The surface this nanobody covers on endoribonuclease YbeY from Synergistales runs from a helix, across several strands rich in acidic side chains, to loops carrying exposed leucine and tryptophan. All structures and outcomes here are computed, with no affinity measurements behind them.

Target sequence: MEISLDVSGEEQVELAMGKPCPLEELRDLAHKIINKELNELVNGENDIKSIEVSLTFVGPDEIRELNREYRDTDEPTDVLSFPLWEGENGRFVVPSSDWGEIALGDIVICPNVVAEFAEKFGKRPEDELMLIYVHGLLHLLGYDHATPEEEAVMWRKQAEYLSKGEGDI

Starting nanobody: EVQLLESGGGLVQPGGSLRLSCAASGRTSGIRIMAWFRQAPGKERELVSEISFLGRTNYADSVKGRFTISRDNSKNTLYLQMNSLKPEDTAVYYCNAKRGYAGDETSYWGQGTLVTVSS

Predicted starting complex, target first:
């Protein structure tokens, strides 16, 4: 199964964080996460040959406008996810065998807000970016944190994927 | 409070073309996905194609390369260009719009437009 990450606005990362967008790491994570999670969701019983995810980096004003229009919240945020395969209950709708190529949806990240959170909580900006990105990917796959149980699953998955092989800290 | 009105259906010969339109009215801000579904006689309704507000598209394999979904945001209108039509494309075609964000999303449907592909 082929996985592509379509990235735009990567200059916003350097403007906000002083470092280039870590494109290779983002693509590796997308490949790892989507392969594992989608395999579990479909039980290997579909013919999906390729998956596309869109990642767009934007400034604070632009993400504020999106947050207001689609979430009725007039303030900047660090990430918004816009899944295309979501059922009425918010769960991932597994594509039928008639869908060999699918777009999962869009992740929109504001690196300025990410950098503010990293500074506030004493974290490196690049580590916070990776956390927020994984969070956005899991949302495209129907994970949520509306209940304590869902929140625990979400945090466990994020920790699993962000482990650097020395995850036995 | 979103109203969807489809048009453009009709009778066409195999290999022909039709262009469906869906005009959205009412509270159209916050529509994040618009889609075309179809339902053939005796079959379940199926997703044909969808488009996000960011222009990202999905197509069922059976229509890929023949159908093109598009959206004109200034007119709040969804289109489906249907080329190389086949008898198996015969169905009632429904416009669908999803307004809002995950967990608080509302789905709206049009009444449908009939497409018949027959010689």
């Amino acid at each position: 199964m082929e996985i592509s990450l379509d990235v735009s606005g990567e200059e916003q990362v350097e403007l906000a964080m002083g470092k280039p967008c870590p494109l290779e790491e983002l693509r590796d994570l997308a490949h790892k996460i989507i392969n594992k999670e989608l395999n579990e969701l479909v039980n290997g019983e579909n013919d999906i040959k390729s998956i596309e995810v869109s990642l767009t980096f934007v400034g604070p004003d632009e993400i504020r406008e999106l947050n207001r229009e689609y979430r009725d919240t007039d303030e900047p945020t660090d990430v918004l996810s816009f899944p295309l395969w979501e059922g009425e209950n918010g769960r991932f709708v597994v594509p039928s065998s008639d869908w060999g190529e699918i777009a999962l949806g869009d992740i929109v990240i504001c690196p300025n807000v990410v950098a503010e959170f990293a500074e506030k909580f004493g974290k490196r900006p690049e580590d916070e970016l990776m956390l927020i990105y994984v969070h956005g990917l899991l949302h495209l796959l129907g994970y949520d944190h509306a209940t304590p149980e869902e929140e625990a699953v979400m945090w466990r998955k994020q920790a699993e994927y962000l482990s650097k092989g020395e995850g036995d800290i | 409070e979103v109203q969807l009105l489809e048009s453009g259906g009709g009778l066409v010969q195999p290999g022909g073309s039709l262009r469906l339109s869906c005009a959205a009215s009412g509270r159209t801000s916050g529509i994040r996905i618009m889609a075309w579904f179809r339902q053939a006689p005796g079959k379940e309704r199926e997703l044909v194609s969808e488009i996000s507000f960011l222009g990202r598209t999905n197509y069922a394999d059976s229509v890929k390369g023949r159908f093109t979904i598009s959206r004109d945001n200034s007119k709040n209108t969804l289109y489906l260009q249907m080329n190389s039509l086949k008898p198996e494309d015969t169905a009632v075609y429904y416009c669908n719009a999803k307004r809002g964000y995950a967990g608080d999303e509302t789905s709206y449907w049009g009444q449908g437009t009939l497409v018949t592909v027959s010689s």

Numbering is sequential along each chain, not by an antibody scheme. Substitutions are always in the binder, and each trial is compared with the parent sequence, meaning the best design so far.

Trial 1, Ser52→Tyr/Tyr101→Ser, is predicted to be severely damaging, and no reliable binding pose emerges. In CDR2, Ser52 only grazes target Leu84 and Asp106. In CDR3, Tyr101 lies against target Arg71, Ser81 and Phe82 and hydrogen bonds to the Ser81 backbone. Either added bulk at 52 or the missing ring at 101 could be responsible.

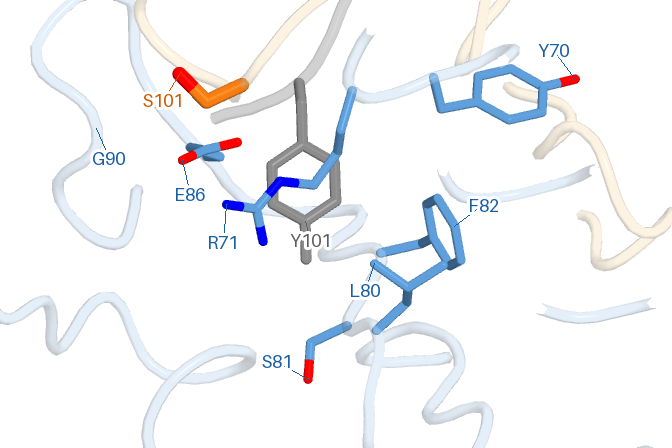
Tyr101→Ser near target Arg71, Ser81 and Phe82, with the variant laid onto the earlier pose (old side chain gray, new one orange, target blue). Here and below, any dashes link polar atoms that lie close in one sampled model; some don't hold up in repeat predictions, and the text doesn't count them.

Trial 2, Ile33→Val/Ala102→His, is predicted to be advantageous and becomes the parent sequence. Valine in CDR1 keeps isoleucine's contact with target Leu84, while histidine in CDR3 rests against target Glu86, which alanine hardly reaches. Binder Ser52 also gains a hydrogen bond to target Asp106. The surface may be better filled, but neither substitution can be credited separately.

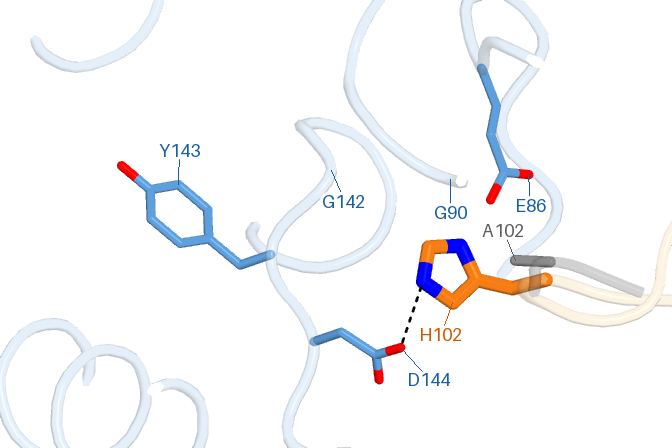
Ala102→His beside target Glu86, Tyr143 and Asp144.

In trial 3, Gly30→Glu/Ser52→Tyr is predicted to be very damaging, leaving no dependable pose. Gly30 in CDR1 skims target Glu69 and Tyr70, so glutamate could meet a like charge, while tyrosine may be too large to preserve Ser52's hydrogen bond to target Asp106.

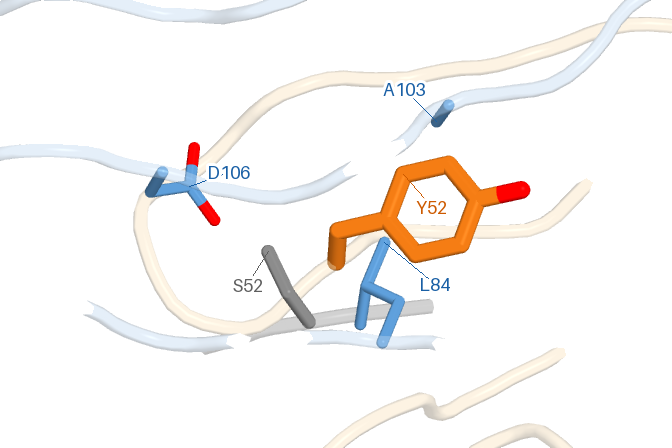
Ser52→Tyr with target Leu84, Ala103 and Asp106.

Trial 4 is Arg32→Trp, and the prediction is that it is damaging. This CDR1 arginine lies against target Tyr70, hydrogen bonds to the Pro83 backbone and forms a salt bridge with Glu86. Tryptophan contacts target Tyr70, Phe82 and Pro83, but that packing apparently does not repay the lost polar interactions.

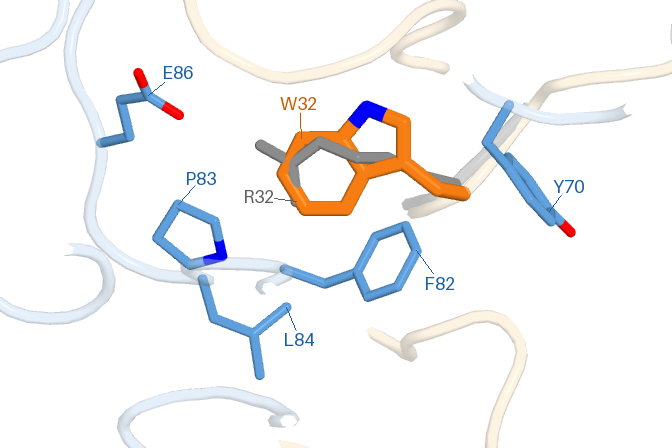
Arg32→Trp among target Tyr70, Phe82, Pro83 and Glu86.

Arg56→Lys/Tyr101→Lys, trial 5, is predicted to be damaging. Arg56 in CDR2 forms salt bridges with target Asp6, Glu52 and Asp106 and a hydrogen bond with Ser54. Lysine keeps the links to Asp6 and Glu52 but not the rest, plausibly because its amine cannot span as many partners as a guanidinium group. Lys101 trades tyrosine's broad contact for a salt bridge with target Asp144, so both changes may contribute.

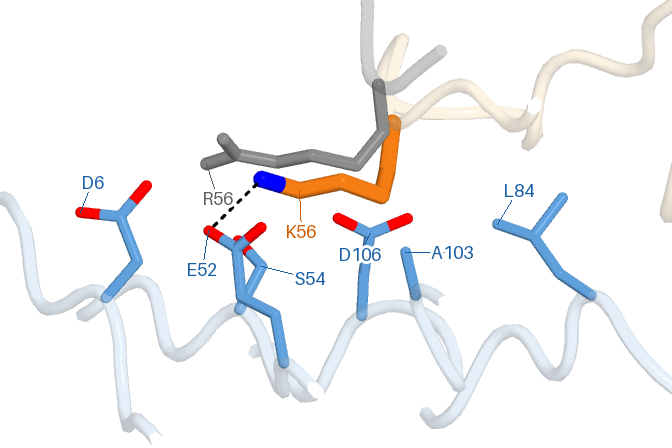
Arg56→Lys facing target Asp6, Glu52, Ser54 and Asp106.

For trial 6, Ser107→Trp, the predicted effect is advantageous, and the substitution joins the parent sequence. The CDR3 serine has no consistent partner, whereas tryptophan lies against target Gly87 and Glu88. Its broad ring probably helps by covering a stretch of loop that serine cannot reach.

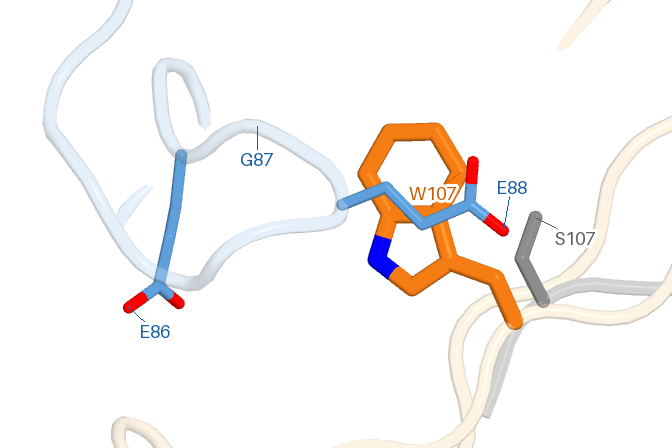
Ser107→Trp alongside target Glu86, Gly87 and Glu88.

Trial 7, Arg27→Thr/Ile31→Asn in CDR1, is predicted to be damaging. Thr27 loses arginine's faint contact with target Asp72, while Asn31 sits closer to target Tyr70 than isoleucine does and hydrogen bonds to its backbone. However, binder Tyr101 loses its own backbone bond to Tyr70, and binder Phe53 leaves target Leu66. The local gain may come at its neighbours' expense.

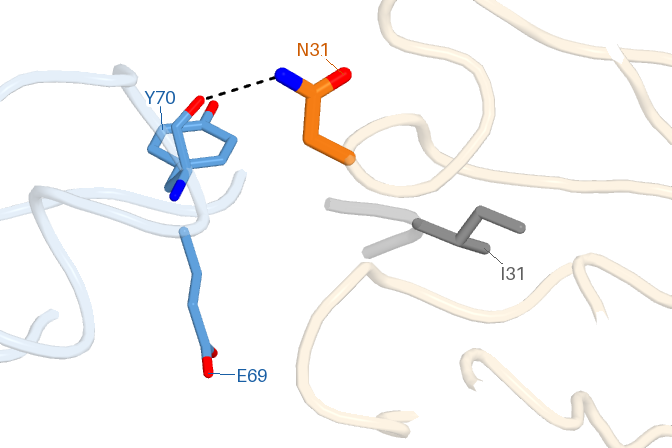
Ile31→Asn next to target Glu69 and Tyr70.

In trial 8, Lys98→Arg/Arg99→Thr is predicted to be tolerated, with essentially no change, and the parent sequence stays. Either basic residue at 98 only brushes target Glu86, and neither residue at 99 has a steady partner. Such marginal contact probably explains the indifference of these CDR3 positions.

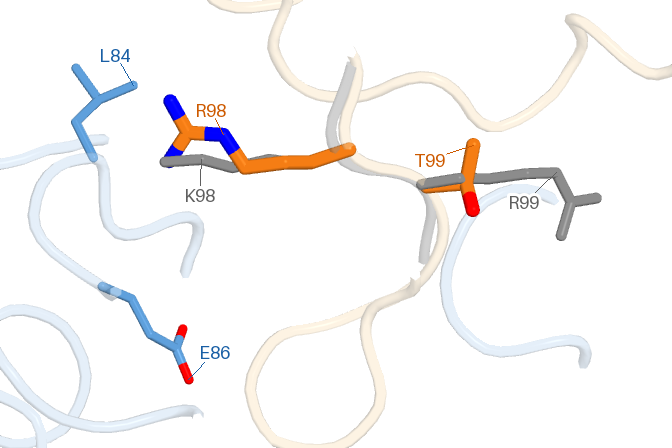
Lys98→Arg/Arg99→Thr near target Leu84 and Glu86.

Trial 9 introduces Arg32→Asp, which is predicted to be damaging. Aspartate touches and hydrogen bonds to target Tyr70 but gives up arginine's packing and backbone bond at target Pro83. Binder Tyr101 and His102 also lose contacts, suggesting that in this setting the change unsettles CDR3.

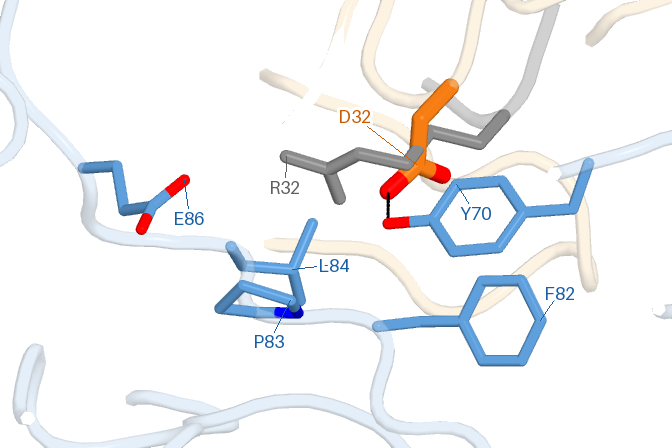
Arg32→Asp with target Tyr70, Pro83 and Glu86.

A strongly damaging result is predicted for trial 10, Tyr101→Glu/Gly103→Asn. Tyrosine lies across target Tyr70, Arg71, Leu80, Ser81 and Phe82, whereas glutamate makes only glancing contacts, as might be expected of a charge replacing a ring. Asn103 adds a hydrogen bond to target Glu150, but binder His102 loses its packing against target Pro83 and Glu86.

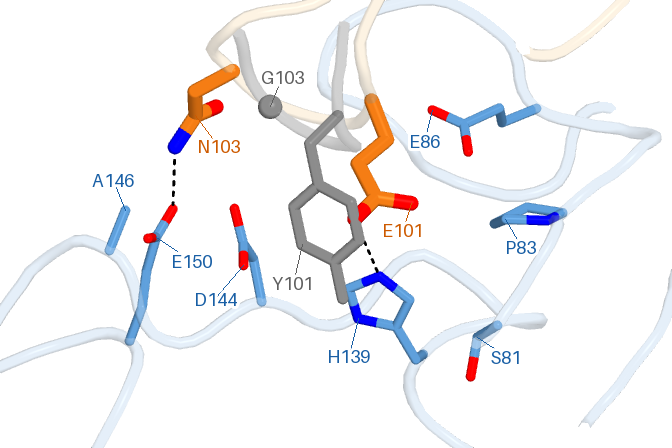
Tyr101→Glu/Gly103→Asn near target Ser81, Glu86 and Glu150, with the old binder laid onto the new pose.

Trial 11, Gly100→Ala/Gly103→Pro, is predicted to be highly damaging. Ala100 gains contact with target Tyr70, and Pro103 just reaches target Ala146. Between them, binder Tyr101 loses target Leu80, Phe82 and its backbone bond to Tyr70. Glycine allows backbone shapes that other residues resist, so one or both glycines may help seat the tyrosine.

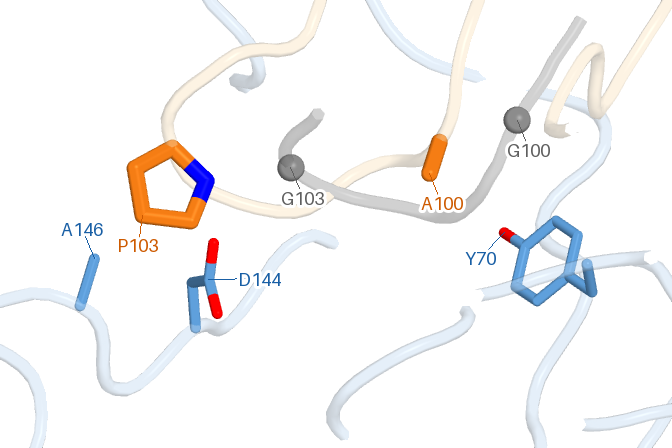
Gly100→Ala/Gly103→Pro with target Tyr70, Asp144 and Ala146.

With His102→Gly/Trp107→Asn, trial 12 is predicted to be severely damaging. In the parent sequence, His102 nestles among target Pro83, Glu86, His139 and Gly142, hydrogen bonding to Glu86 and the Tyr143 backbone. Glycine retains almost none of this, and Asn107 loses tryptophan's contact with target Gly87 and Glu88. Removing both rings probably leaves CDR3 poorly supported.

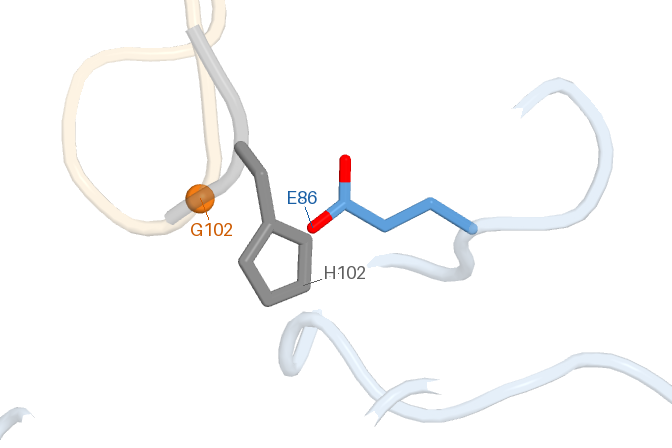
His102→Gly near target Glu86, with the old binder laid onto the new pose.

Trial 13 combines Arg56→Pro/Tyr101→Met and is predicted to be very damaging. Proline touches target Asp106 but cannot reproduce arginine's salt bridges. Methionine still contacts target Tyr70, Arg71 and Phe82, though without tyrosine's hydrogen bonds. The lost charge network is a plausible cause, but the effects cannot be separated.

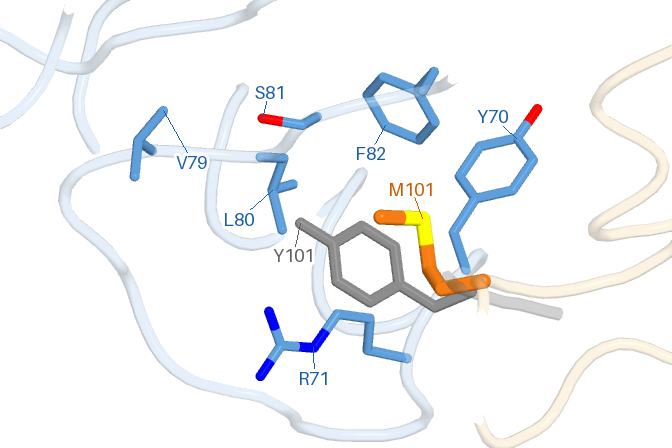
Tyr101→Met against target Tyr70, Arg71 and Phe82.

Arg32→Met/Asn58→Gly, in trial 14, is predicted to be heavily damaging, and the model finds no convincing pose. Methionine cannot donate arginine's hydrogen bond to the target Pro83 backbone. Glycine removes a CDR2 side chain that contacts target Trp85, Trp99 and Ala103 and bonds to the Ala103 backbone. Either loss could matter.

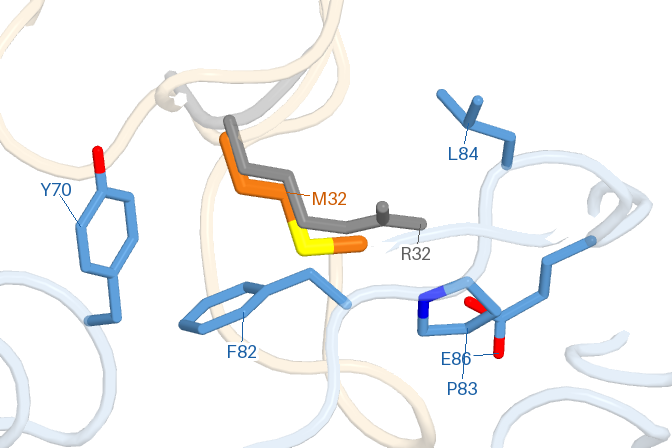
Arg32→Met with target Tyr70, Phe82 and Pro83.

Trial 15, Arg32→Asp/Phe53→Pro, is predicted to be advantageous and becomes the parent sequence. Asp32 leaves target Tyr70 and Pro83 for a salt bridge with Arg71. Pro53 in CDR2 keeps phenylalanine's contacts with target Tyr70 and Phe82 but releases Leu66. Binder Gly30 gains a backbone bond to target Glu69, while binder Tyr101 loses Tyr70. Since Arg32→Asp alone is predicted to be damaging in the same background, the compact proline may permit a rearrangement that suits aspartate. Proline alone is untested.

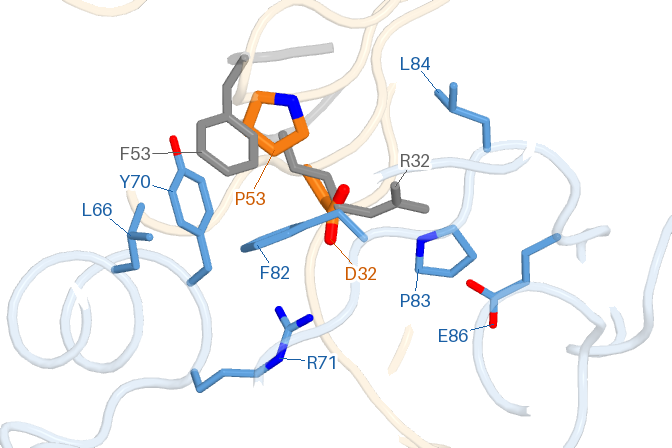
Arg32→Asp/Phe53→Pro among target Leu66, Tyr70, Arg71 and Phe82.

Trial 16, Tyr59→Phe, is predicted to be tolerated, making no real difference, and is not carried forward. Both rings only skim target Trp99, so the hydroxyl at this CDR2 position appears dispensable.

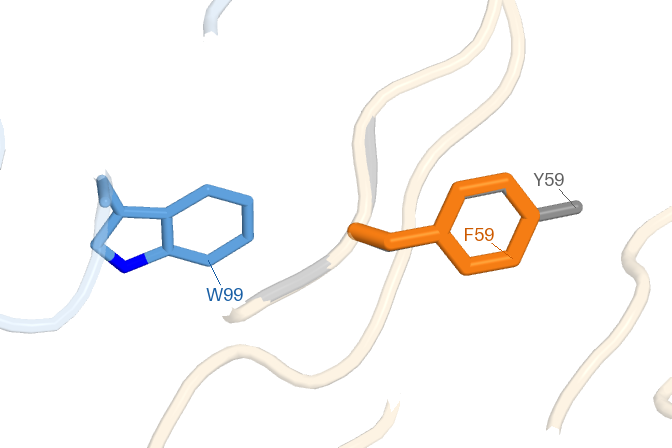
Tyr59→Phe beside target Trp99.

In trial 17, Ser52→Tyr alone is predicted to be severely damaging, with no credible pose. Serine fits against target Leu84 and hydrogen bonds to Asp106, in a space probably too tight for a ring. This substitution could therefore be enough to explain trials 1 and 3.

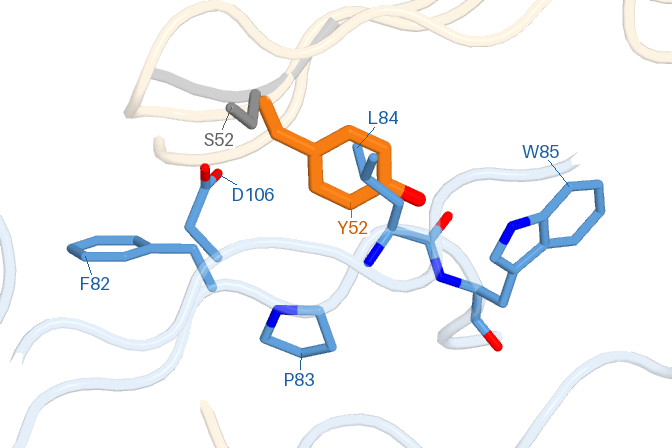
Ser52→Tyr near target Leu84 and Asp106, with the variant laid onto the earlier pose.

The best design comes from trial 15 and carries Arg32→Asp/Ile33→Val/Phe53→Pro/Ala102→His/Ser107→Trp. It has a confidently modelled interface and is predicted to bind far better than the starting nanobody.

Final sequence: EVQLLESGGGLVQPGGSLRLSCAASGRTSGIDVMAWFRQAPGKERELVSEISPLGRTNYADSVKGRFTISRDNSKNTLYLQMNSLKPEDTAVYYCNAKRGYHGDETWYWGQGTLVTVSS

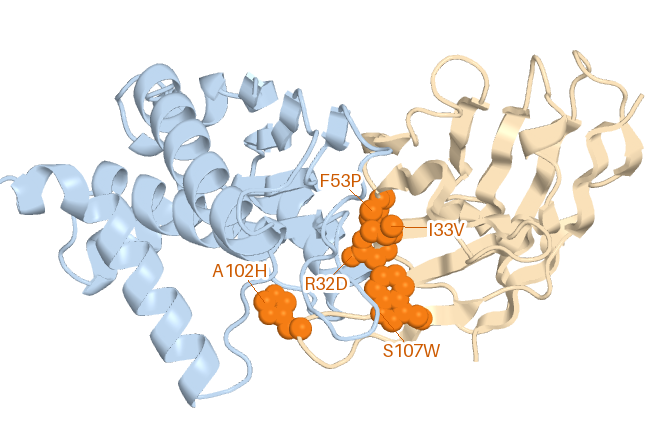
The whole final complex, with the target pale blue, the binder pale orange and side chains that differ from the start as orange spheres.

For this target, the predictions favor a small polar residue at binder position 52, beside target Leu84 and Asp106, and arginine at 56, spanning target Asp6, Glu52 and Asp106. In CDR3 they favor tryptophan at 107 against the target's Glu86 to Glu88 loop. They also support Tyr101, His102 and the nearby glycines, although these were only changed in pairs. In the final model, Tyr101 meets target Arg71, and His102 meets target His139 and Asp144.

Position 32 depends on its neighbour: arginine is favored alongside Phe53, while aspartate pairs with target Arg71 alongside Pro53. Binder Asn58 and framework residues Leu47, Ala60, Asp61 and Lys64 cover target Trp85 and the Asp98 to Ala103 stretch, though the framework contacts are untested. Positions 59, 98 and 99 accept the changes tried. The predictions argue against a bulky ring at 52, shrinking or stiffening the contacting parts of CDR3, and giving up the charge network at 56.